The starting design was a 116-residue nanobody against a stress-response A/B barrel domain-containing protein.

Target sequence: MKPIITLFTALLFASCGEEPRKEKTEKQNKTVEENTETEAPKLRHVVLFKFKESSSTEDINLVEEAFNALPSKIDVIKGYEWGMNNSPESLNKDLTHCFLLTFDNEDDRDTYLTHPDHVAFGDIAGPHIADVLVVDYWAK

Starting design: EVQLVESGGGLVQPGRSLTLSCAASGFTITDFVTGWYRQAPGKQRELVAATRGSATNYADSVKGRFTISRDNAKNSIYLQMNSLRPEDTALYYCAALRPLGQGDYWGQGTQVTVSS

The predicted pose of the binder on its target:
């Protein structure tokens, strides 16, 4: 009756070579990193204002201009847009202005909040604002 | 009831150091942007330093000489002022800023005078 099997010679050597990280893994990591980079979550900082009834059009324009100037002064602001709140259904809470800022992370938001130009903006805006709503979230 | 109480002001010679302290009560300092302002006679109040989380910011005129810090356990904020100059002479205020100037909290101030 058969058989005898004899042998595996597993011979090993190796010397050290370099890491065998296969290009497949590197390519996958690279691809994931690139896609992650294009879809990396961003921190949104949404500010809505209600102005005092005593605030004139000129006062409101001053606040708008001061806010619009912040992105050029504060480099951690990675995205900025604003507009008038035109939401239907009477759900706007009388908040007329909406400003959306984008940060890379919470440390950058804190850098923004402590920035002298942001503090100066608060001094310009504060006398004219009756109420403010702030919504902060990580974009999904 | 909200209070901010500054201490540590005084008369010092140019080139010396001074540490200001601010004890807060009625609120938790970590919930706010907190900092130091100063006002010299006849001048507008100006921001000196501010902090929140790990972030700190300084006026250009004090950068490299002044350091803001916090002790959360004591609910207190400090300003270390090194290499003092006569132009640093002012009334120094501790502040906790509510967003967009919605009723910031202020201390009464402590005088710093830098003079030979």
């Amino acid at each position: 009756m058969k058989p005898i099997i004899t042998l595996f010679t597993a011979l090993l050597f190796a010397s050290c070579g370099e890491e065998p990280r296969k290009e497949k893994t590197e390519k996958q990591n690279k691809t994931v990193e690139e896609n992650t980079e294009t879809e990396a979550p961003k921190l949104r900082h949404v500010v809505l204002f209600k102005f005092k009834e005593s605030s004139s059009t000129e006062d409101i324009n001053l606040v708008e201009e001061a806010f619009n100037a912040l992105p050029s002064k504060i480099d951690v602001i990675k995205g900025y847009e604003w507009g008038m709140n035109n939401s239907p259904e009477s759900l706007n809470k009388d908040l007329t202005h909406c400003f959306l800022l984008t940060f890379d992370n919470e440390d950058d938001r804190d850098t923004y909040l402590t920035h002298p130009d942001h503090v100066a903006f608060g001094d310009i805006a504060g006398p004219h604002i009756a109420d403010v709503l702030v919504v902060d979230y990580w974009a999904k | 009831e909200v209070q901010l109480v500054e201490s540590g002001g005084g008369l010092v010679q140019p080139g010396r150091s001074l540490t200001l302290s601010c004890a807060a009560s009625g609120f938790t300092i970590t919930d706010f942007v907190t900092g130091w302002y100063r006002q010299a006679p006849g001048k507008q109040r100006e921001l000196v330093a501010a902090t929140r989380g790990s972030a700190t910011n300084y006026a250009d005129s004090v950068k490299g000489r002044f350091t803001i810090s916090r002790d959360n356990a004591k609910n207190s904020i400090y300003l270390q002022m090194n290499s003092l100059r006569p132009e640093d002479t002012a009334l120094y205020y501790c502040a906790a800023l509510r967003p967009l100037g919605q009723g910031d909290y202020w201390g009464q101030g402590t005088q710093v005078t830098v003079s030979s």

All structures and binding changes here came from computational prediction, not measurement. Numbering is sequential along each chain, without an antibody scheme.

The binder sat along a mostly helical stretch of the target. In CDR2, R52 formed a salt bridge with target D110, while N57 hydrogen-bonded to target T114 and the T111 backbone. Binder V33 and A50 also lay against T114, and binder Y37, L47 and L97 gathered around target V119. In CDR3, L100 reached a hydrophobic patch of target F49, F121, I129 and V132.

## Mutant 1: L100->M

Next to the starting design, the L100->M variant was predicted to bind about equally well and was set aside. In CDR3, methionine kept target F49 and F121 but lost I129 and V132, suggesting that this patch tolerated another flexible hydrophobic side chain.

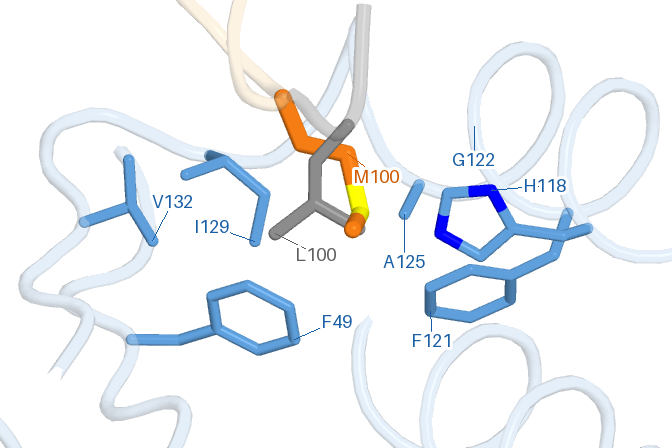
L100->M near target F49, F121, I129 and V132, with the old side chain gray, the new one orange and target residues blue. In every panel, a dashed line is a polar contact in that particular model; the discussion ignores those that don't recur across predictions.

## Mutant 2: R52->H

Scoring of R52->H placed its predicted binding level with the running best, still the starting design. Histidine lost the salt bridge to target D110 and only grazed D110, L113 and T114. A new backbone hydrogen bond from binder S54 to D110 may have compensated.

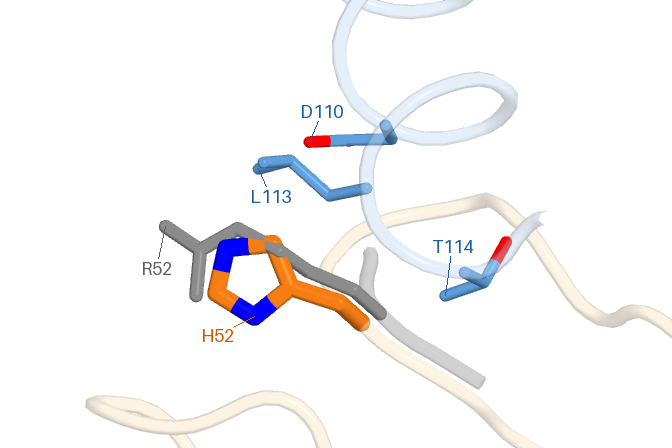
R52->H beside target D110, L113 and T114.

## Mutant 3: A55->S

On this prediction, A55->S made binding weaker. The CDR2 serine stayed against target D110 and added hydrogen bonds to T111 and T114, while binder Q102 lost its bond to the target I129 backbone. Burying a hydroxyl may have cost more than the new bonds returned.

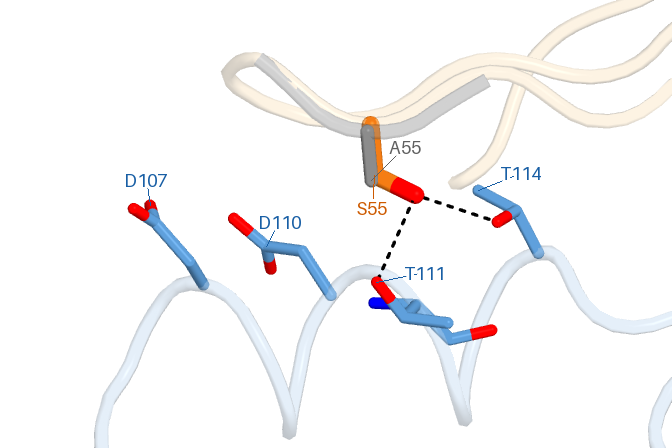
A55->S beside target D110, T111 and T114.

## Mutant 4: T34->M

Bearing the T34->M substitution, the binder was predicted to bind more strongly and became the running best. Neither residue at this CDR1 position made steady contact with the target, so contacts did not explain the gain. The position usually faces a nanobody's core, where methionine may have supported the loop better.

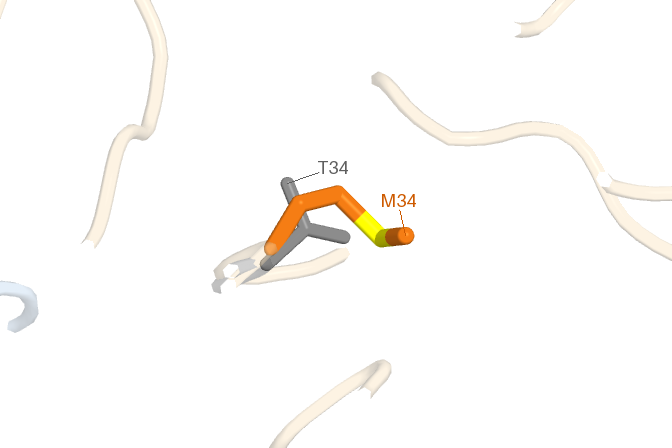
T34->M, with no target residue close enough to be drawn.

## Mutant 5: R52->S

The modelled interface after R52->S was far less stable. Arginine's packing and salt bridge with target D110 gave way to a hydrogen bond, and a new bond from binder S54 to target D107 did not make up the loss. Since histidine had been tolerated, lost bulk probably mattered more than lost charge.

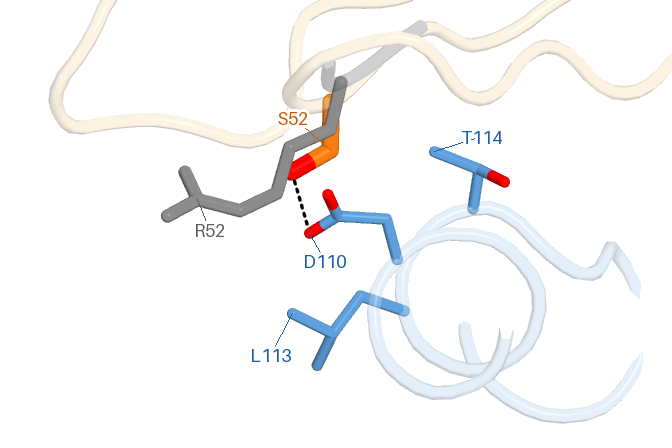
R52->S beside target D110, L113 and T114.

## Mutant 6: A50->I

Next to the running best, the A50->I variant was predicted to bind about as well and was not kept. Like alanine, the CDR2 isoleucine rested on target T114. Binder V33 lost T114 and binder L47 lost target P116 and V119, so the added bulk seemed to displace neighbours without benefit.

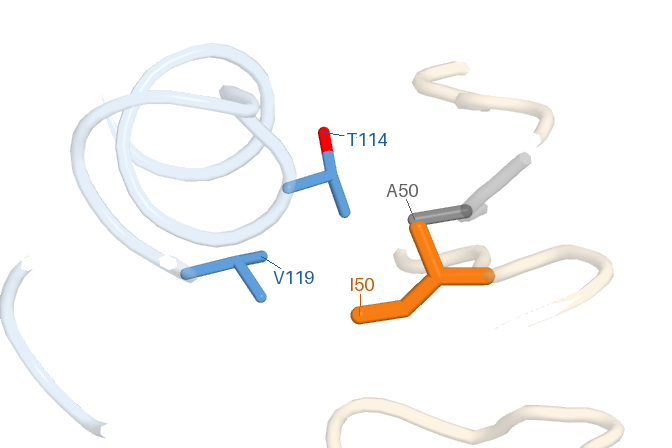
A50->I beside target T114 and V119.

## Mutant 7: T51->Y + L100->I

Scoring of T51->Y + L100->I put predicted binding far below the running best. Beforehand, T51 in CDR2 had only brushed target T114, and L100 had lain against target F49 and V132. The mutant could not be placed reliably on the target, and this pair alone could not show which substitution was responsible.

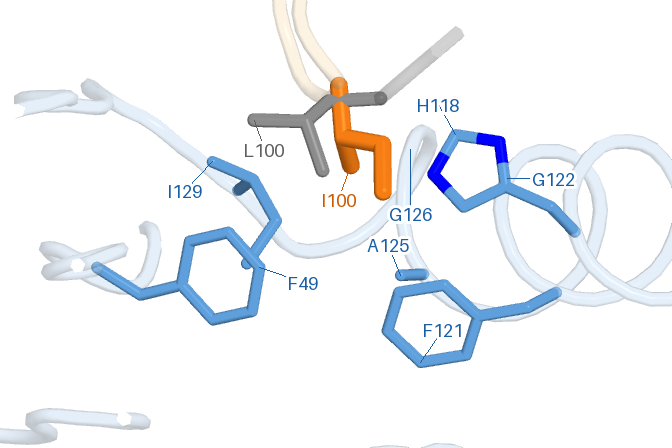
L100->I near target F49, F121 and I129.

## Mutant 8: T51->Y

On this prediction, T51->Y alone made binding far weaker, again with no trustworthy pose. It was therefore enough to account for the previous result, leaving the effect of L100->I unknown. Threonine had hardly touched target T114, so the large ring may instead have disturbed the shape of CDR2.

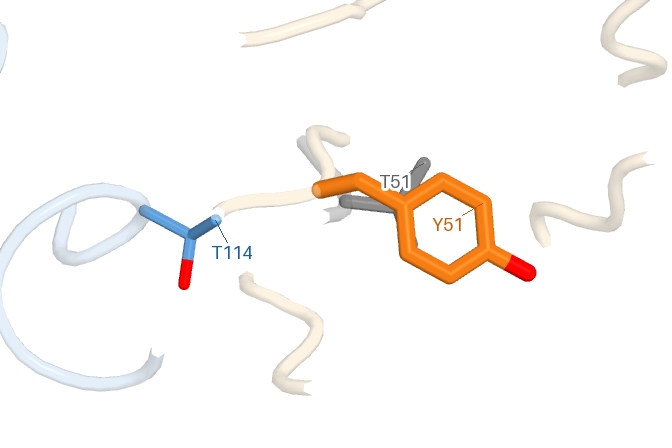
T51->Y near target T114, with the variant laid onto the earlier design's pose.

## Mutant 9: G101->L

Bearing G101->L, the binder had essentially unchanged predicted affinity, and glycine was retained. Leucine reached target V132 from a CDR3 position that had lacked any steady contact, but this extra hydrophobic packing apparently added little.

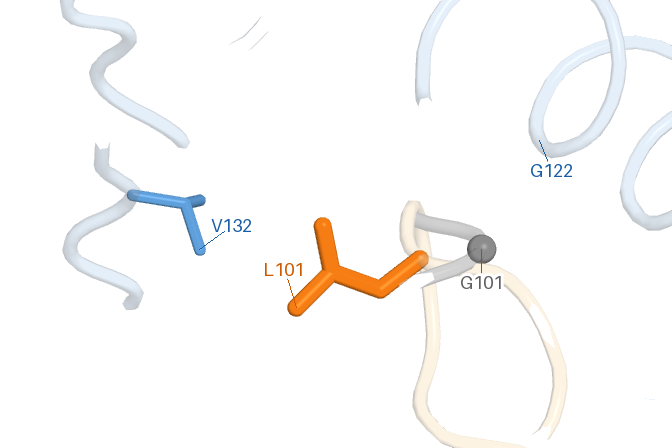
G101->L near target G122 and V132.

## Mutant 10: Y58->A

The modelled interface after Y58->A was more stable, and the substitution joined T34->M in the running best. Both tyrosine and alanine merely skimmed target P116, so the contacts offered no explanation. Removing the ring might have let CDR2 settle more comfortably.

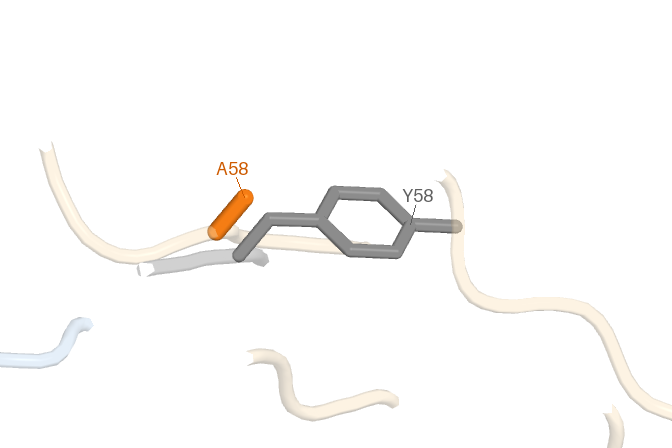
Y58->A, with no target residue near enough to be drawn.

## Mutant 11: N57->L

Next to the running best, the N57->L variant was predicted to bind far worse and had no reliable pose. Asparagine had hydrogen-bonded to target T114 and the T111 backbone while fitting against T114, H115 and P116. Leucine's side chain is similar in size but cannot form those bonds, a likely cause of the loss.

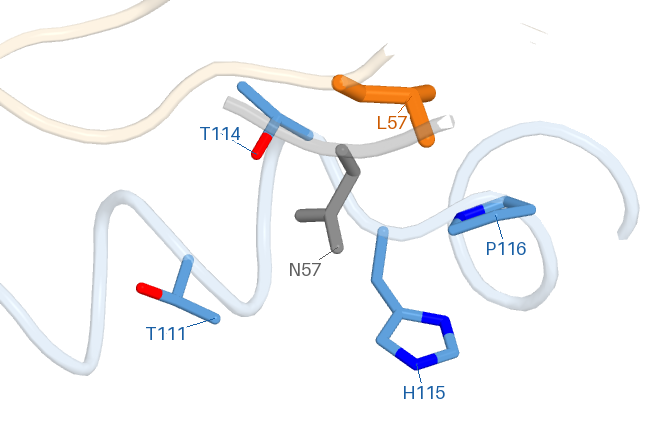
N57->L beside target T111, T114, H115 and P116.

## Mutant 12: S54->R + R98->G

Scoring of S54->R + R98->G placed predicted binding above the running best, and both were carried forward. In CDR2, arginine turned a marginal contact with target D107 into a salt bridge. Position 98 in CDR3 had no steady contact before or after, although binder L100 traded target V132 for G122 and binder Q102 gained target G126. Charge pairing and a more flexible CDR3 were both plausible causes, but neither substitution was tested alone.

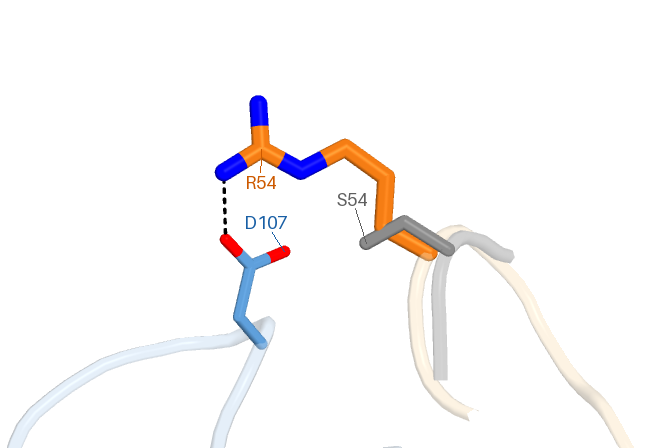
S54->R beside target D107.

## Mutant 13: R52->Q

On this prediction, R52->Q weakened binding. Glutamine still lay against target D110 but lost the salt bridge and the packing with target L113. It probably covered this part of the helix less well than arginine.

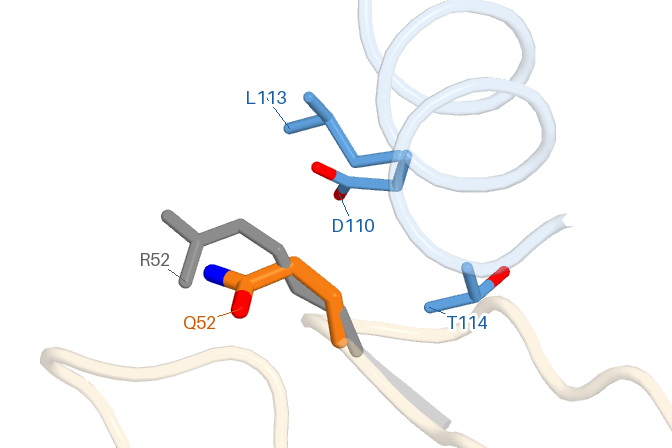
R52->Q beside target D110, L113 and T114.

## Mutant 14: R52->T + N57->H

Bearing R52->T + N57->H, the binder was predicted to bind far less strongly. Threonine kept contact with target D110 and L113 without the salt bridge, and histidine lost the hydrogen bonds to target T111 and T114. New salt bridges from binder R54 to target E106 and D110 did not rescue it. Either substitution could have done the damage.

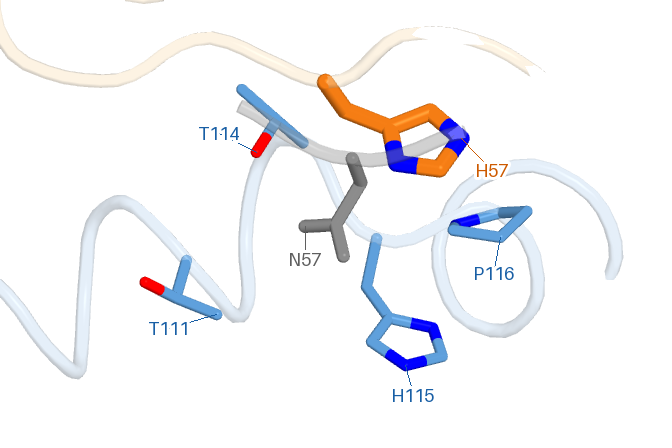
N57->H beside target T111, T114, H115 and P116.

## Mutant 15: V33->T

The computed interface after V33->T was less stable. In CDR1, valine had spanned target L113 and T114, whereas threonine kept only T114. The two are similar in shape, so swapping a methyl for a hydroxyl probably spoiled a hydrophobic contact.

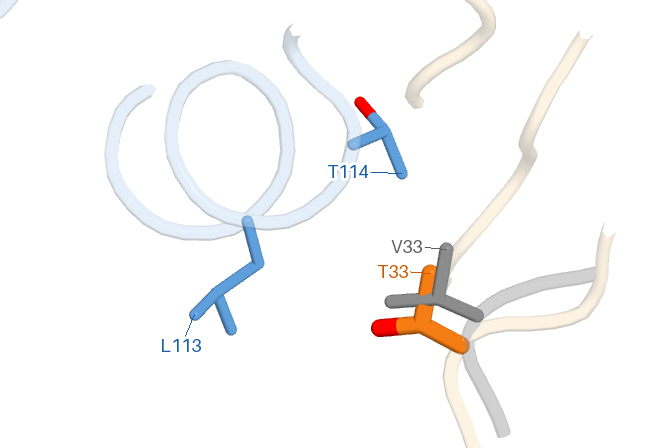
V33->T beside target L113 and T114.

## Mutant 16: A50->H

Next to the running best, the A50->H variant was predicted to bind far worse. Histidine kept the packing with target T114, bonded to its backbone and reached V119. However, binder N57 lost its hydrogen bonds to target T111 and T114, and binder L47 lost V119. The ring seemed to disrupt N57 in a way that isoleucine had not.

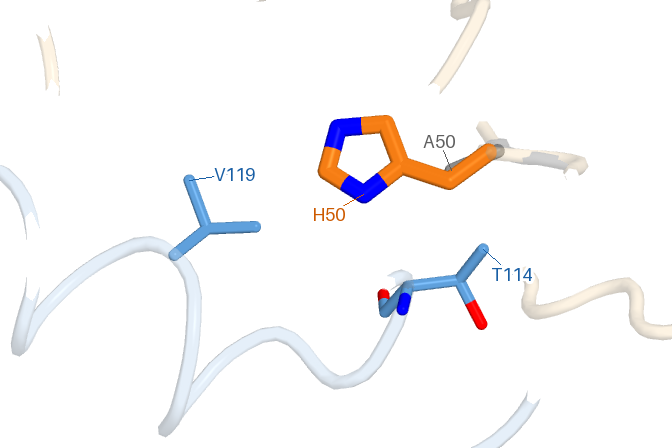
A50->H beside target T114 and V119, with the old binder laid onto the new pose.

## Mutant 17: R52->F + G101->R

Scoring of R52->F + G101->R left predicted binding about level with the running best, and neither was kept. Phenylalanine preserved packing with target D110 and L113 but lost the salt bridge. R101 lay against target V119, G122 and D123 and formed a salt bridge with D123, which glycine had scarcely reached. Both may have been neutral, or a gain may have offset a loss.

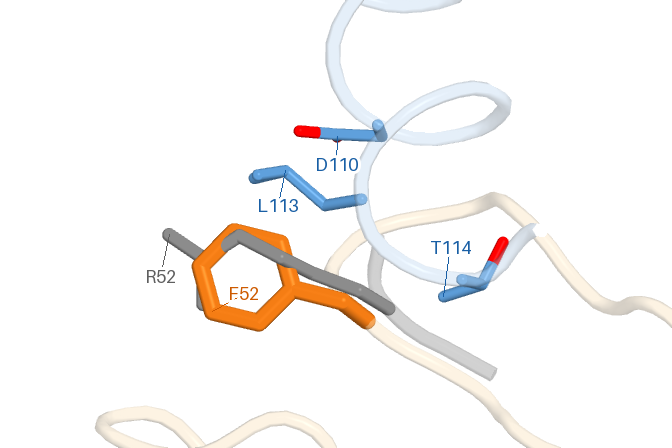
R52->F beside target D110, L113 and T114.

## The best design and what the target favors

The overall best was mutant 12, carrying T34->M + S54->R + Y58->A + R98->G. Its predicted binding was far better than the starting design's, and its interface was modelled with confidence.

Final design: EVQLVESGGGLVQPGRSLTLSCAASGFTITDFVMGWYRQAPGKQRELVAATRGRATNAADSVKGRFTISRDNAKNSIYLQMNSLRPEDTALYYCAALGPLGQGDYWGQGTQVTVSS

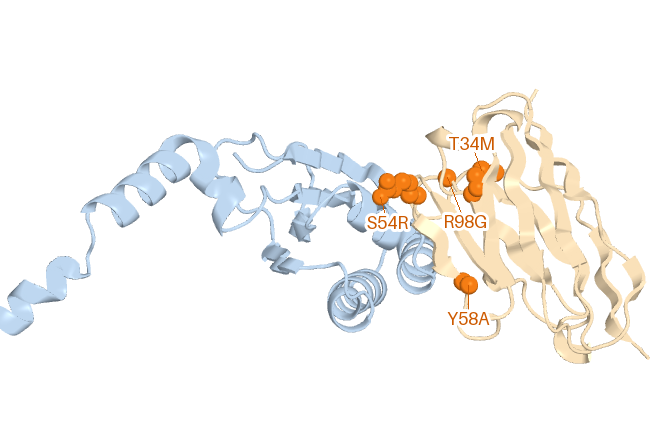
The final complex, with the target pale blue, the binder pale orange and side chains that differ from the start as orange spheres.

The predictions favored a CDR2 fitted closely to the target from D107 to P116. Binder position 57 did best as asparagine, hydrogen-bonded to target T111 and T114. Binder position 52 suited arginine over target D110 and L113, though the tolerance of histidine suggested that a broad, flat side chain could serve without the salt bridge. Around target T114, hydrophobic V33 and small A50 and A55 completed the binder's fit.

Further along, the favored binder set L47 and L97 against target V119, and leucine or methionine at position 100 against target F49. It also kept M34 and A58, despite their scant contact, and the pair of G98 and R54, the latter facing acidic target D107.

The predictions argued against serine or glutamine at binder position 52, leucine at 57, tyrosine at 51, histidine at 50, and a hydroxyl at 33 or 55. They favored preserving the hydrogen bonds of N57 over adding new contacts at its expense.